The target was a serine/threonine protein kinase from Neisseriaceae, possibly a single domain of it: MHSPSSFDYSAALSQCLLQQNNNIARHTLANGETVWVRRADARNPAWRYRLLGGVARMLRLGVLTPVPNLGGPAGIATEAARLQTLAAASINVPPLLALQHDALMMGSIGQRNLLDEMRHQIQSPPVLLQRWQLGLEAIAQVHQHGQYLSQAFARNLMYAEQQIGFIDFEDDPGSVLPLPLCQARDWLCYLHSSARLLQEAGVLDQAVPIWQAAMAAETASVHRPVAQALRRLRPLHRLQARFWGNDTLRLAAMAHFASPYSQTR

The starting binder was a nanobody: EVQLVESGGGVVQPGGSLRLSCAASGSSVIPTSVYWYRQAAGIERELIATIFAGGVTVYVDSVKGRFTISRDNSENTMYLQMNSLRAEDTGLYYCAARYPIGGGYYFYWGQGTLVTVSS

Backbone model:
């Protein structure tokens, strides 16, 4: 039995960086562990994000405020802090194994993301929808611990043995949004990334009530921004697939979740 | 500790009906979702029916219209009504359920009940 606590991850990080050309890469360590190493990328000026955020606020789309990824060593510090905070709250995230000023090493929490797992189940709608529900439950648990995610796309949820873990914490929505809007954003990201696949599997209508049940535990401060964003997307649900690109079709599928918020005039 | 025990299996003619039951014990918490699986000899276990929170049911095409999943939360019992049974429905039937216990979600399995459809 190997003891991971005796392995020198700091030395291993330095060795991986000598061989790594990309800003993120997978490595197999001498102890047999699979790890991921992120190197600082180019810096992004903060004023760009303030400008975009101001435009979003003028359009009354506050939950969609762009979240800065400043890059450089600040981006590494952001990801390290996010991983440590979430791990301390017992959220299933990659363990932070080593940290330098401009790089970090984190463990692997599986190799199959939830979106790919769902796509693998396209011929078995009950399984596909069960996998999707696991993602809803996992996000709800993060929120129940007073936490939020950075990018809660289905591709950033890692599936293994009926459990969900979370990856990709290069940004921090909390830097520009209050907690309830961070949590509302998590739901919108999850719907956006998964609704099209639910439609392809023929279960989009069945998913709406399951979504409503997951949202019932949220406070009004989370529920209301989600409902407002979905209502603004509602006109898109009628779009024909043959005339639009994939991003628009994802929004159109997401708009089906606006149906509980329809108003009679 | 949640325990699930299936019953109601047996031998039935093609076209017949059976009602499977799955009795839950060991928790007063209501499951968020209930599942029925089927396993024919030499084949991997297949999820055939699910009832989610809010009463949403989803079925595979091979059983849609013939099987109905339901639950009675007051009796901690889950059901699978199987009508118009066919020879290919023969197999071991398992219930499973997902419970929100202690701030987590846990998946529990029954031990299975045998259904044989033969003339």
């Amino acid at each position: 039995m190997h003891s991971p606590s005796s392995f020198d991850y700091s030395a291993a990080l330095s060795q991986c960086l000598l061989q790594q050309n990309n800003n993120i890469a997978r490595h197999t360590l001498a102890n047999g562990e699979t790890v991921w190493v992120r190197r600082a990328d180019a810096r992004n000026p903060a004023w760009r994000y303030r400008l975009l955020g101001g435009v979003a606020r003028m359009l009354r789309l506050g939950v969609l405020t762009p979240v800065p990824n400043l890059g450089g060593p600040a981006g590494i510090a952001t990801e390290a802090a996010r991983l440590q905070t979430l791990a301390a709250a017992s959220i299933n995230v990659p363990p932070l194994l080593a940290l330098q000023h401009d790089a970090l090493m984190m463990g692997s929490i599986g190799q199959r993301n939830l979106l790919d797992e769902m796509r693998h189940q396209i011929q078995s709608p009950p399984v596909l929808l069960q996998r999707w529900q696991l993602g809803l439950e996992a996000i709800a648990q993060v929120h129940q611990h007073g936490q939020y995610l950075s990018q809660a796309f289905a591709r950033n949820l890692m599936y293994a043995e009926q459990q969900i873990g979370f990856i990709d914490f290069e940004d921090d929505p909390g830097s520009v949004l209050p907690l309830p809007l961070c949590q509302a954003r998590d739901w919108l990201c999850y719907l956006h990334s998964s609704a099209r696949l639910l439609q392809e599997a023929g279960v989009l209508d069945q998913a709406v009530p399951i979504w409503q049940a997951a949202m019932a535990a949220e406070t009004a401060s989370v529920h209301r921004p989600v409902a407002q964003a979905l209502r603004r997307l509602r006109p898109l649900h009628r779009l024909q697939a043959r005339f639009w690109g994939n991003d628009t079709l994802r929004l159109a599928a997401m708009a089906h979740f606006a149906s509980p918020y329809s108003q009679t005039r | 500790e949640v325990q699930l025990v299936e019953s109601g299996g047996g031998v039935v003619q093609p076209g017949g009906s059976l009602r499977l039951s799955c009795a839950a014990s060991g928790s007063s918490v209501i499951p968020t979702s209930v599942y029925w699986y089927r396993q024919a000899a030499g084949i991997e276990r297949e999820l055939i029916a699910t009832i989610f929170a809010g009463g949403v049911t989803v079925y595979v095409d091979s059983v849609k219209g013939r099987f109905t999943i339901s639950r009675d939360n007051s009796e901690n019992t889950m059901y699978l009504q199987m009508n118009s049974l066919r020879a290919e429905d023969t197999g071991l039937y398992y219930c499973a359920a997902r419970y929100p216990i202690g701030g987590g979600y846990y998946f529990y399995w029954g031990q299975g009940t045998l259904v044989t459809v033969s003339s």

The site was mostly helical, mixing hydrophobic target residues such as Pro126, Leu129 and Ile210 with polar ones such as Gln130, Gln133, Glu137 and Gln141. Numbering is sequential along each chain and follows no antibody scheme; every residue numbered above 119 belongs to the target. All complexes were modeled, and all binding outcomes were predicted from them rather than measured.

Each candidate was built from, and compared with, the best design so far, called the parent sequence. The changes fell in the binder's three recognition loops, CDR1, CDR2 and CDR3.

The first candidate put leucine in place of Gly103 and asparagine in place of Gly104, both in CDR3, and was predicted to be advantageous. Gly103 had made a backbone hydrogen bond to the target's Gln141, which Gly104 only grazed. Now Asn104 lay against Gln141 and hydrogen-bonded to it, while Leu103 reached the target's His145. Elsewhere, the binder's Leu47 gained contact with Gln130. Adding side chains plausibly covered more surface while preserving a polar link, though neither change was tested alone. This became the parent sequence.

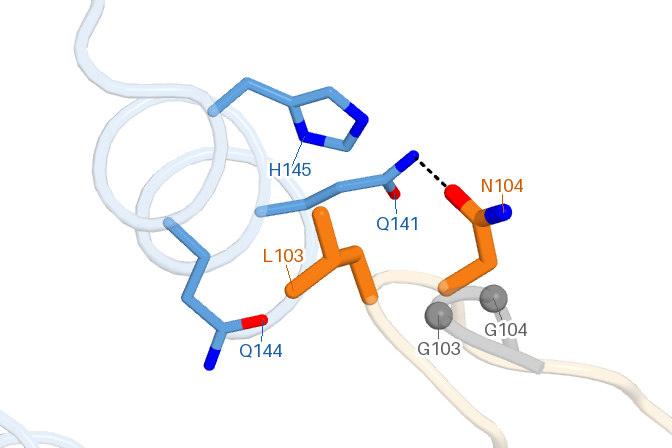
Leucine and asparagine in place of Gly103 and Gly104 near the target's Gln141, Gln144 and His145, with old side chains gray, new ones orange and target residues blue. Here and below, any dashes link polar atoms that lie close in one sampled model; a bond that most other predictions lack is treated as absent in the text.

Next came methionine in place of Val56 in CDR2 and arginine in place of Asn104, a pair predicted to be severely damaging. Val56 had rested on the target's Gln206, Pro209 and Ile210, and Asn104 had bonded to Gln141. Longer side chains may have fitted poorly, but the candidate had no reliable modeled position from which to read new contacts.

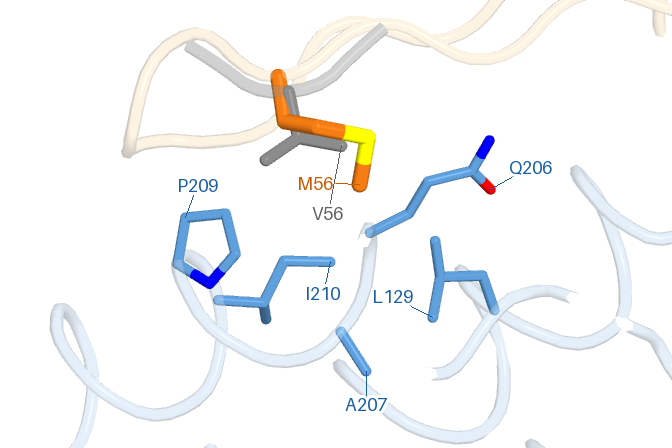
Methionine in place of Val56, near the target's Gln206, Pro209 and Ile210.

Tyrosine in place of Val58 in CDR2, with lysine in place of Arg98 in CDR3, was predicted to be very damaging. Val58 had touched the target's Pro126. Arg98 had lain against Leu134, formed a salt bridge with Glu137 and hydrogen-bonded to the backbone of Gln162. Lysine keeps the positive charge, while tyrosine adds a bulky ring that might have crowded Pro126. The complex was too uncertain to confirm this.

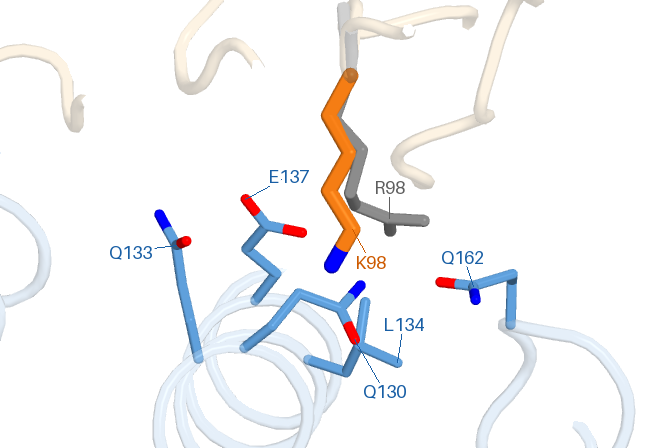
Lysine in place of Arg98, laid onto the parent's pose near the target's Leu134, Glu137 and Gln162.

In CDR1, phenylalanine in place of Ser33 and arginine in place of Tyr35 were together predicted to be highly damaging. Ser33 had hydrogen-bonded to the target's Gln133, and Tyr35 had leaned on Gln130. No dependable arrangement emerged, perhaps because phenylalanine lacks serine's hydroxyl, or because a flexible, charged arginine was a poor substitute for a flat ring.

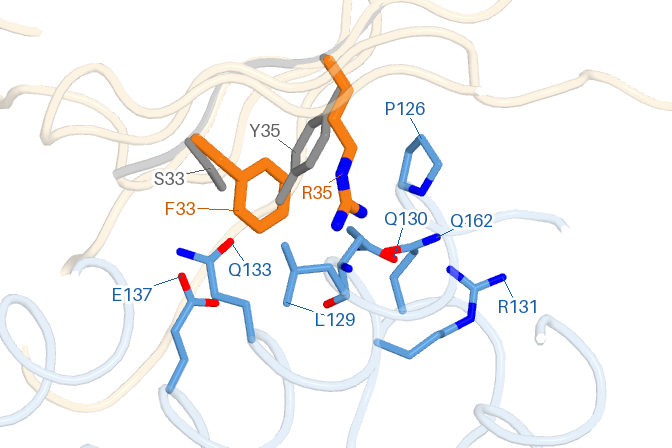
Phenylalanine and arginine in place of Ser33 and Tyr35, laid onto the parent's pose near the target's Gln130 and Gln133.

Another candidate carried tryptophan in place of Val56 and isoleucine in place of Leu103. It was predicted to be severely damaging, and its contacts could not be assigned. Tryptophan may have been too large for valine's spot by the target's Pro209 and Ile210, although isoleucine's different branching could also have disturbed the contact with His145.

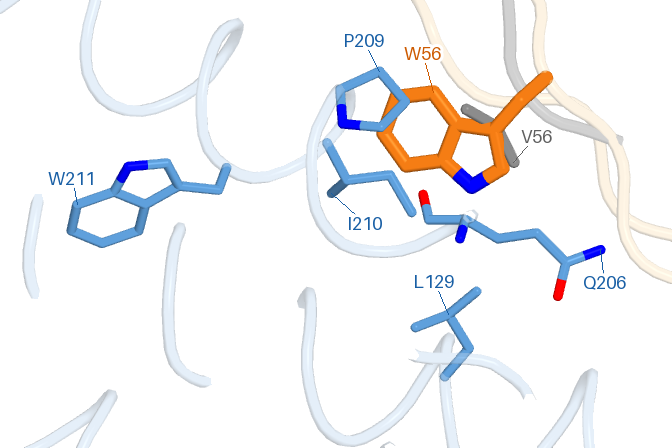
Tryptophan in place of Val56, overlaid on the parent's pose beside the target's Gln206, Pro209 and Ile210.

With threonine in place of Leu103 and arginine in place of Tyr105, the predicted effect was strongly damaging. These CDR3 residues had covered the target's His145 and Glu137, respectively. Arginine might seem a natural partner for glutamate, but no trustworthy complex resulted. Losing leucine's hydrophobic bulk or tyrosine's ring may have outweighed any attraction.

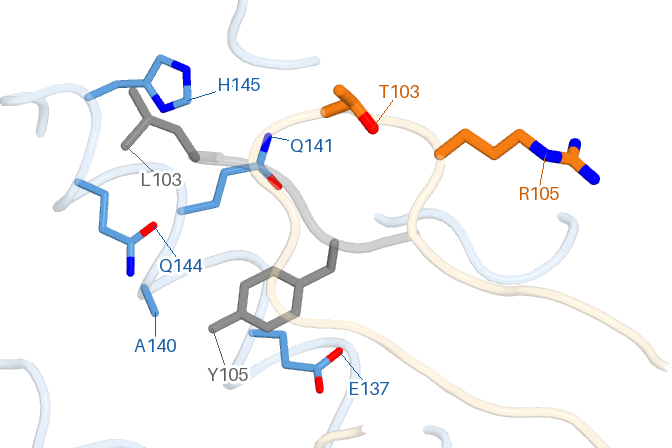
Threonine and arginine in place of Leu103 and Tyr105, laid onto the parent's pose near the target's Glu137, Gln141 and His145.

Glycine in place of Arg98, with phenylalanine in place of Pro100 in CDR3, was predicted to be advantageous. Pro100 had made no lasting contact, whereas Phe100 spread across the target's Glu137, Ala140, Gln141 and Gln144. Gly98 kept none of arginine's contacts, and the binder's Thr32 lost its hydrogen bond to Glu137. Along CDR3, Leu103 gained contact with Gln144, Asn104 switched its hydrogen bond from Gln141 to His145, and the backbone of Tyr105 bonded to Gln141.

Glutamate and glutamine have nonpolar stems on which a ring can rest, which may explain why this polar helix accepted phenylalanine. The salt bridge was dispensable, at least in this combination, and both changes entered the parent sequence.

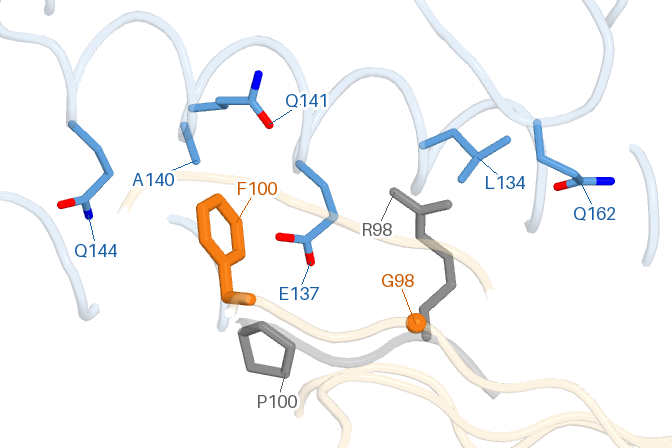
Glycine and phenylalanine in place of Arg98 and Pro100, near the target's Glu137, Ala140, Gln141 and Gln144.

The next candidate, with isoleucine in place of Phe52 in CDR2 and leucine in place of Asn104, was predicted to be very damaging. Phe52 had spanned the target's Leu129, Gln130, Gln133 and Ile210, while Asn104 had bonded to His145. The new contacts were uncertain, but isoleucine offers less surface and leucine's side chain cannot hydrogen-bond, so either could have contributed.

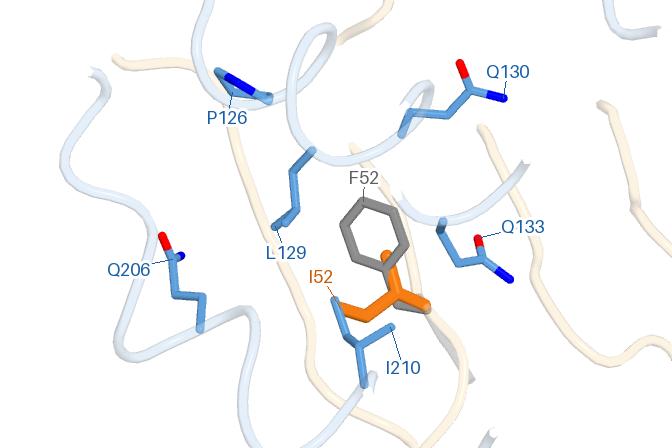
Isoleucine in place of Phe52, overlaid on the parent's pose among the target's Leu129, Gln130, Gln133 and Ile210.

Pairing asparagine in place of Phe52 with leucine in place of Val56 was predicted to be severely damaging. Both original residues had touched the target's Ile210, and Val56 also met Pro209. The binder could no longer be placed convincingly. A small polar amide probably suited this partly hydrophobic patch less than a ring did, though leucine's extra length may also have mattered.

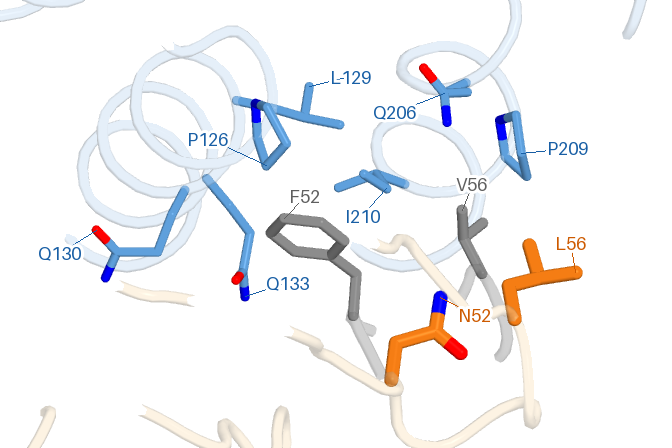
Asparagine and leucine in place of Phe52 and Val56, laid onto the parent's pose near the target's Leu129, Pro209 and Ile210.

A single CDR2 change, isoleucine in place of Thr57, was predicted to be advantageous. Old and new side chains alike only brushed the target's Gln206, so direct contact did not explain the gain. However, the backbone of the binder's Ala53 acquired a hydrogen bond to Gln133, and Val56 regained contact with Gln206, suggesting that the loop had settled differently. Ile57 joined the parent sequence.

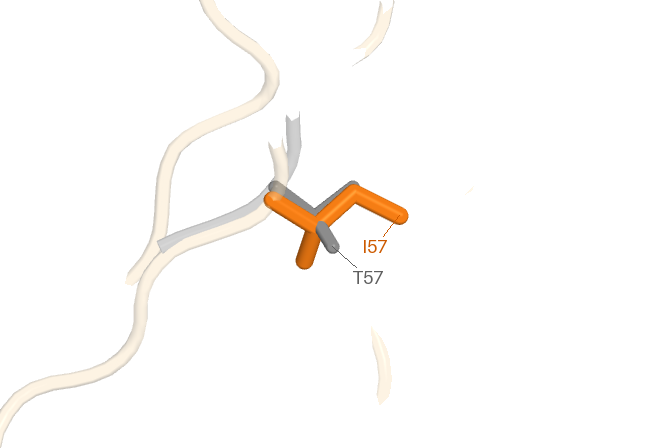
Isoleucine in place of Thr57, with no target residue close enough to draw.

Leucine in place of Ile101 in CDR3 was predicted to be tolerated, leaving the design about level. Neither residue engaged the target steadily, which probably explains why exchanging similar side chains mattered so little. The parent sequence kept Ile101.

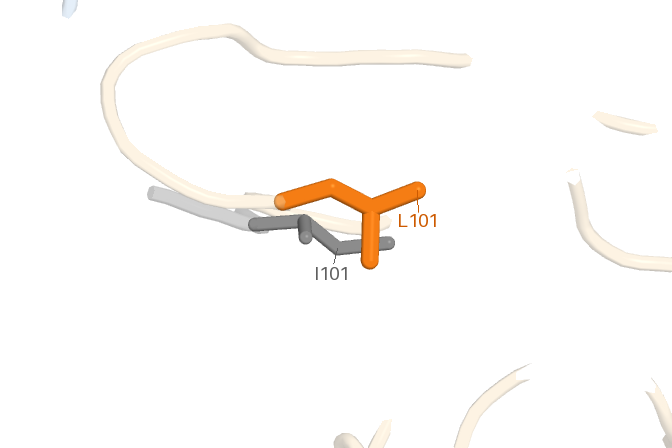
Leucine in place of Ile101, with no target residue near enough to show.

Proline in place of Ser33, combined with leucine in place of Phe107 in CDR3, was predicted to be highly damaging. Ser33 had bonded to the target's Gln133, and Phe107 had rested on Gln162 in a target loop. Proline removes a hydroxyl and constrains the backbone, while leucine gives up an aromatic face. Without a reliable complex, both remained possible causes.

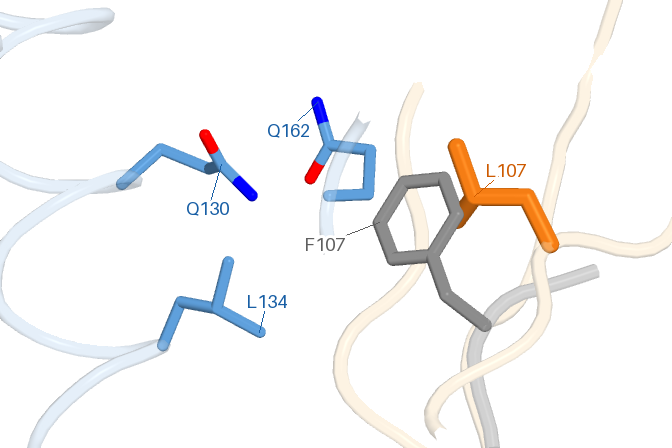
Leucine in place of Phe107, near the target's Gln130, Leu134 and Gln162.

Lysine in place of Thr32 and tyrosine in place of Ser33, neighbors in CDR1, were predicted to be severely damaging. Thr32 had only skimmed the target's Glu137, whereas Lys32 formed a salt bridge with it. Tyr33 touched Gln133 and Glu137, hydrogen-bonding to the latter. Yet the bonds from Ser33 and Ala53 to Gln133 disappeared, as did the contacts of Val56 with Gln206 and Phe100 with Gln144. The larger side chains may have gained local partners at the expense of the wider fit.

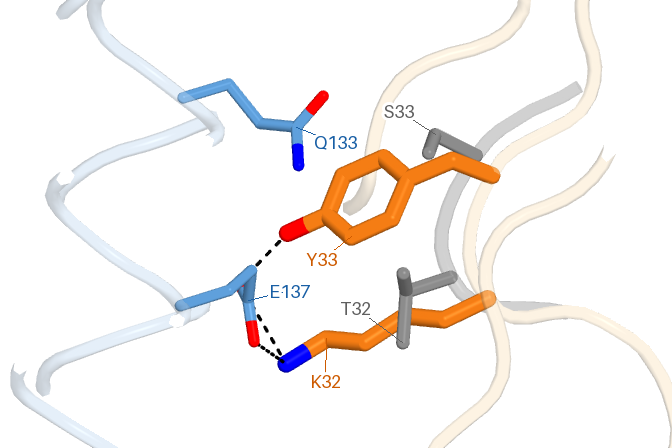
Lysine and tyrosine in place of Thr32 and Ser33, beside the target's Gln133 and Glu137.

For tyrosine in place of Leu103 and asparagine in place of Phe107, the predicted effect was strongly damaging. Leu103 had nestled against the target's Gln144 and His145, and Phe107 against Gln162. Added bulk at one spot or a missing ring at the other could have been responsible, but the new interface was too uncertain to tell.

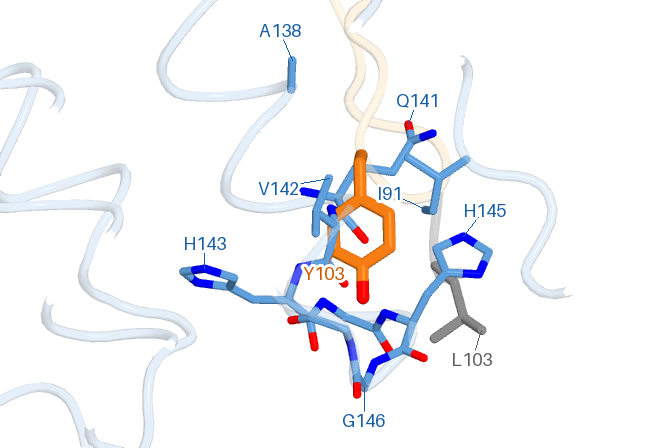
Tyrosine in place of Leu103, overlaid on the parent's pose near the target's Gln141, Gln144 and His145.

A candidate with methionine in place of Val34 in CDR1 and glycine in place of Leu103 was predicted to be very damaging. Glycine surrendered leucine's contacts with the target's Gln144 and His145 and merely grazed Gln141. Position 34 made no steady target contact before or after, but neighboring Tyr35 lost a hydrogen bond to Gln133. The missing leucine was a plausible cause, though methionine may also have shifted CDR1.

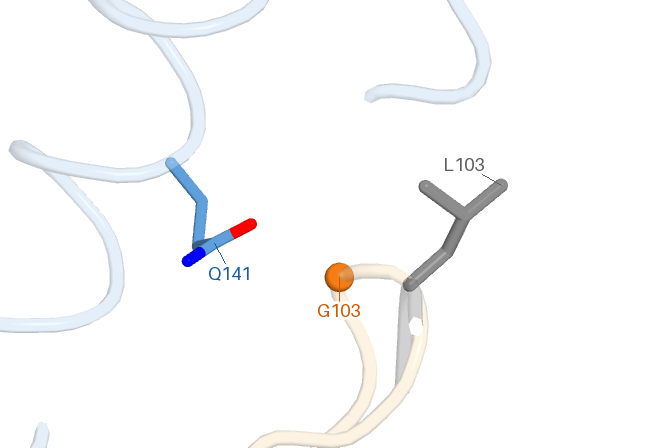
Glycine in place of Leu103 near the target's Gln141, with the old binder laid onto the new pose.

The best design overall was the parent sequence carrying Ile57, Gly98, Phe100, Leu103 and Asn104. Together these changes were predicted to be strongly advantageous over the start, and the interface was modeled with confidence.

Its sequence was: EVQLVESGGGVVQPGGSLRLSCAASGSSVIPTSVYWYRQAAGIERELIATIFAGGVIVYVDSVKGRFTISRDNSENTMYLQMNSLRAEDTGLYYCAAGYFIGLNYYFYWGQGTLVTVSS

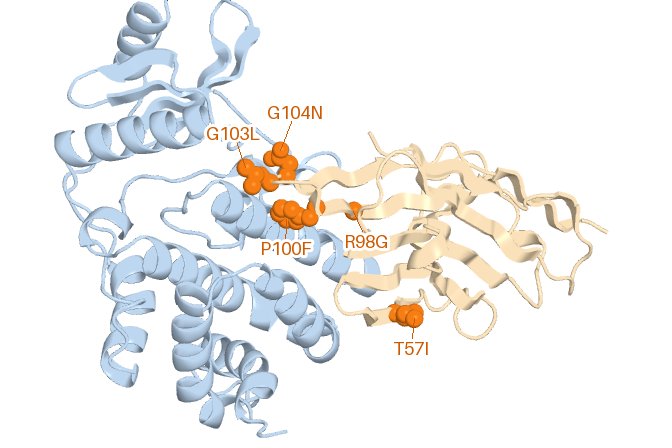
The whole final complex, with the target pale blue, the binder pale orange and side chains that differ from the start as orange spheres.

Against this target, the predictions favored a CDR3 that covered the helix from Glu137 to His145. That meant an aromatic ring at binder position 100, accompanied by glycine at 98, along with hydrophobic Leu103 and hydrogen-bonding Asn104. The rings of Tyr105 and Phe107 extended the coverage to the target's Leu134 and Gln162. In CDR2, the favored design kept aromatic Phe52 and compact Val56 against the target's Ile210, with isoleucine at 57. Small, polar Ser33, Tyr35 and the backbone of Ala53 all hydrogen-bonded to the target's Gln133, while the binder's hydrophobic Leu47, Val58 and Val60 gathered around Pro126.

The predictions disfavored candidates that replaced Ser33, enlarged Val56 or Val58, exchanged Leu103 or Asn104, or removed the rings at 35, 52, 105 or 107. Those changes all came in pairs, so each individual warning is tentative. Overall, a broad, close fit with intact hydrogen bonds appeared to count for more than a salt bridge to the target's Glu137.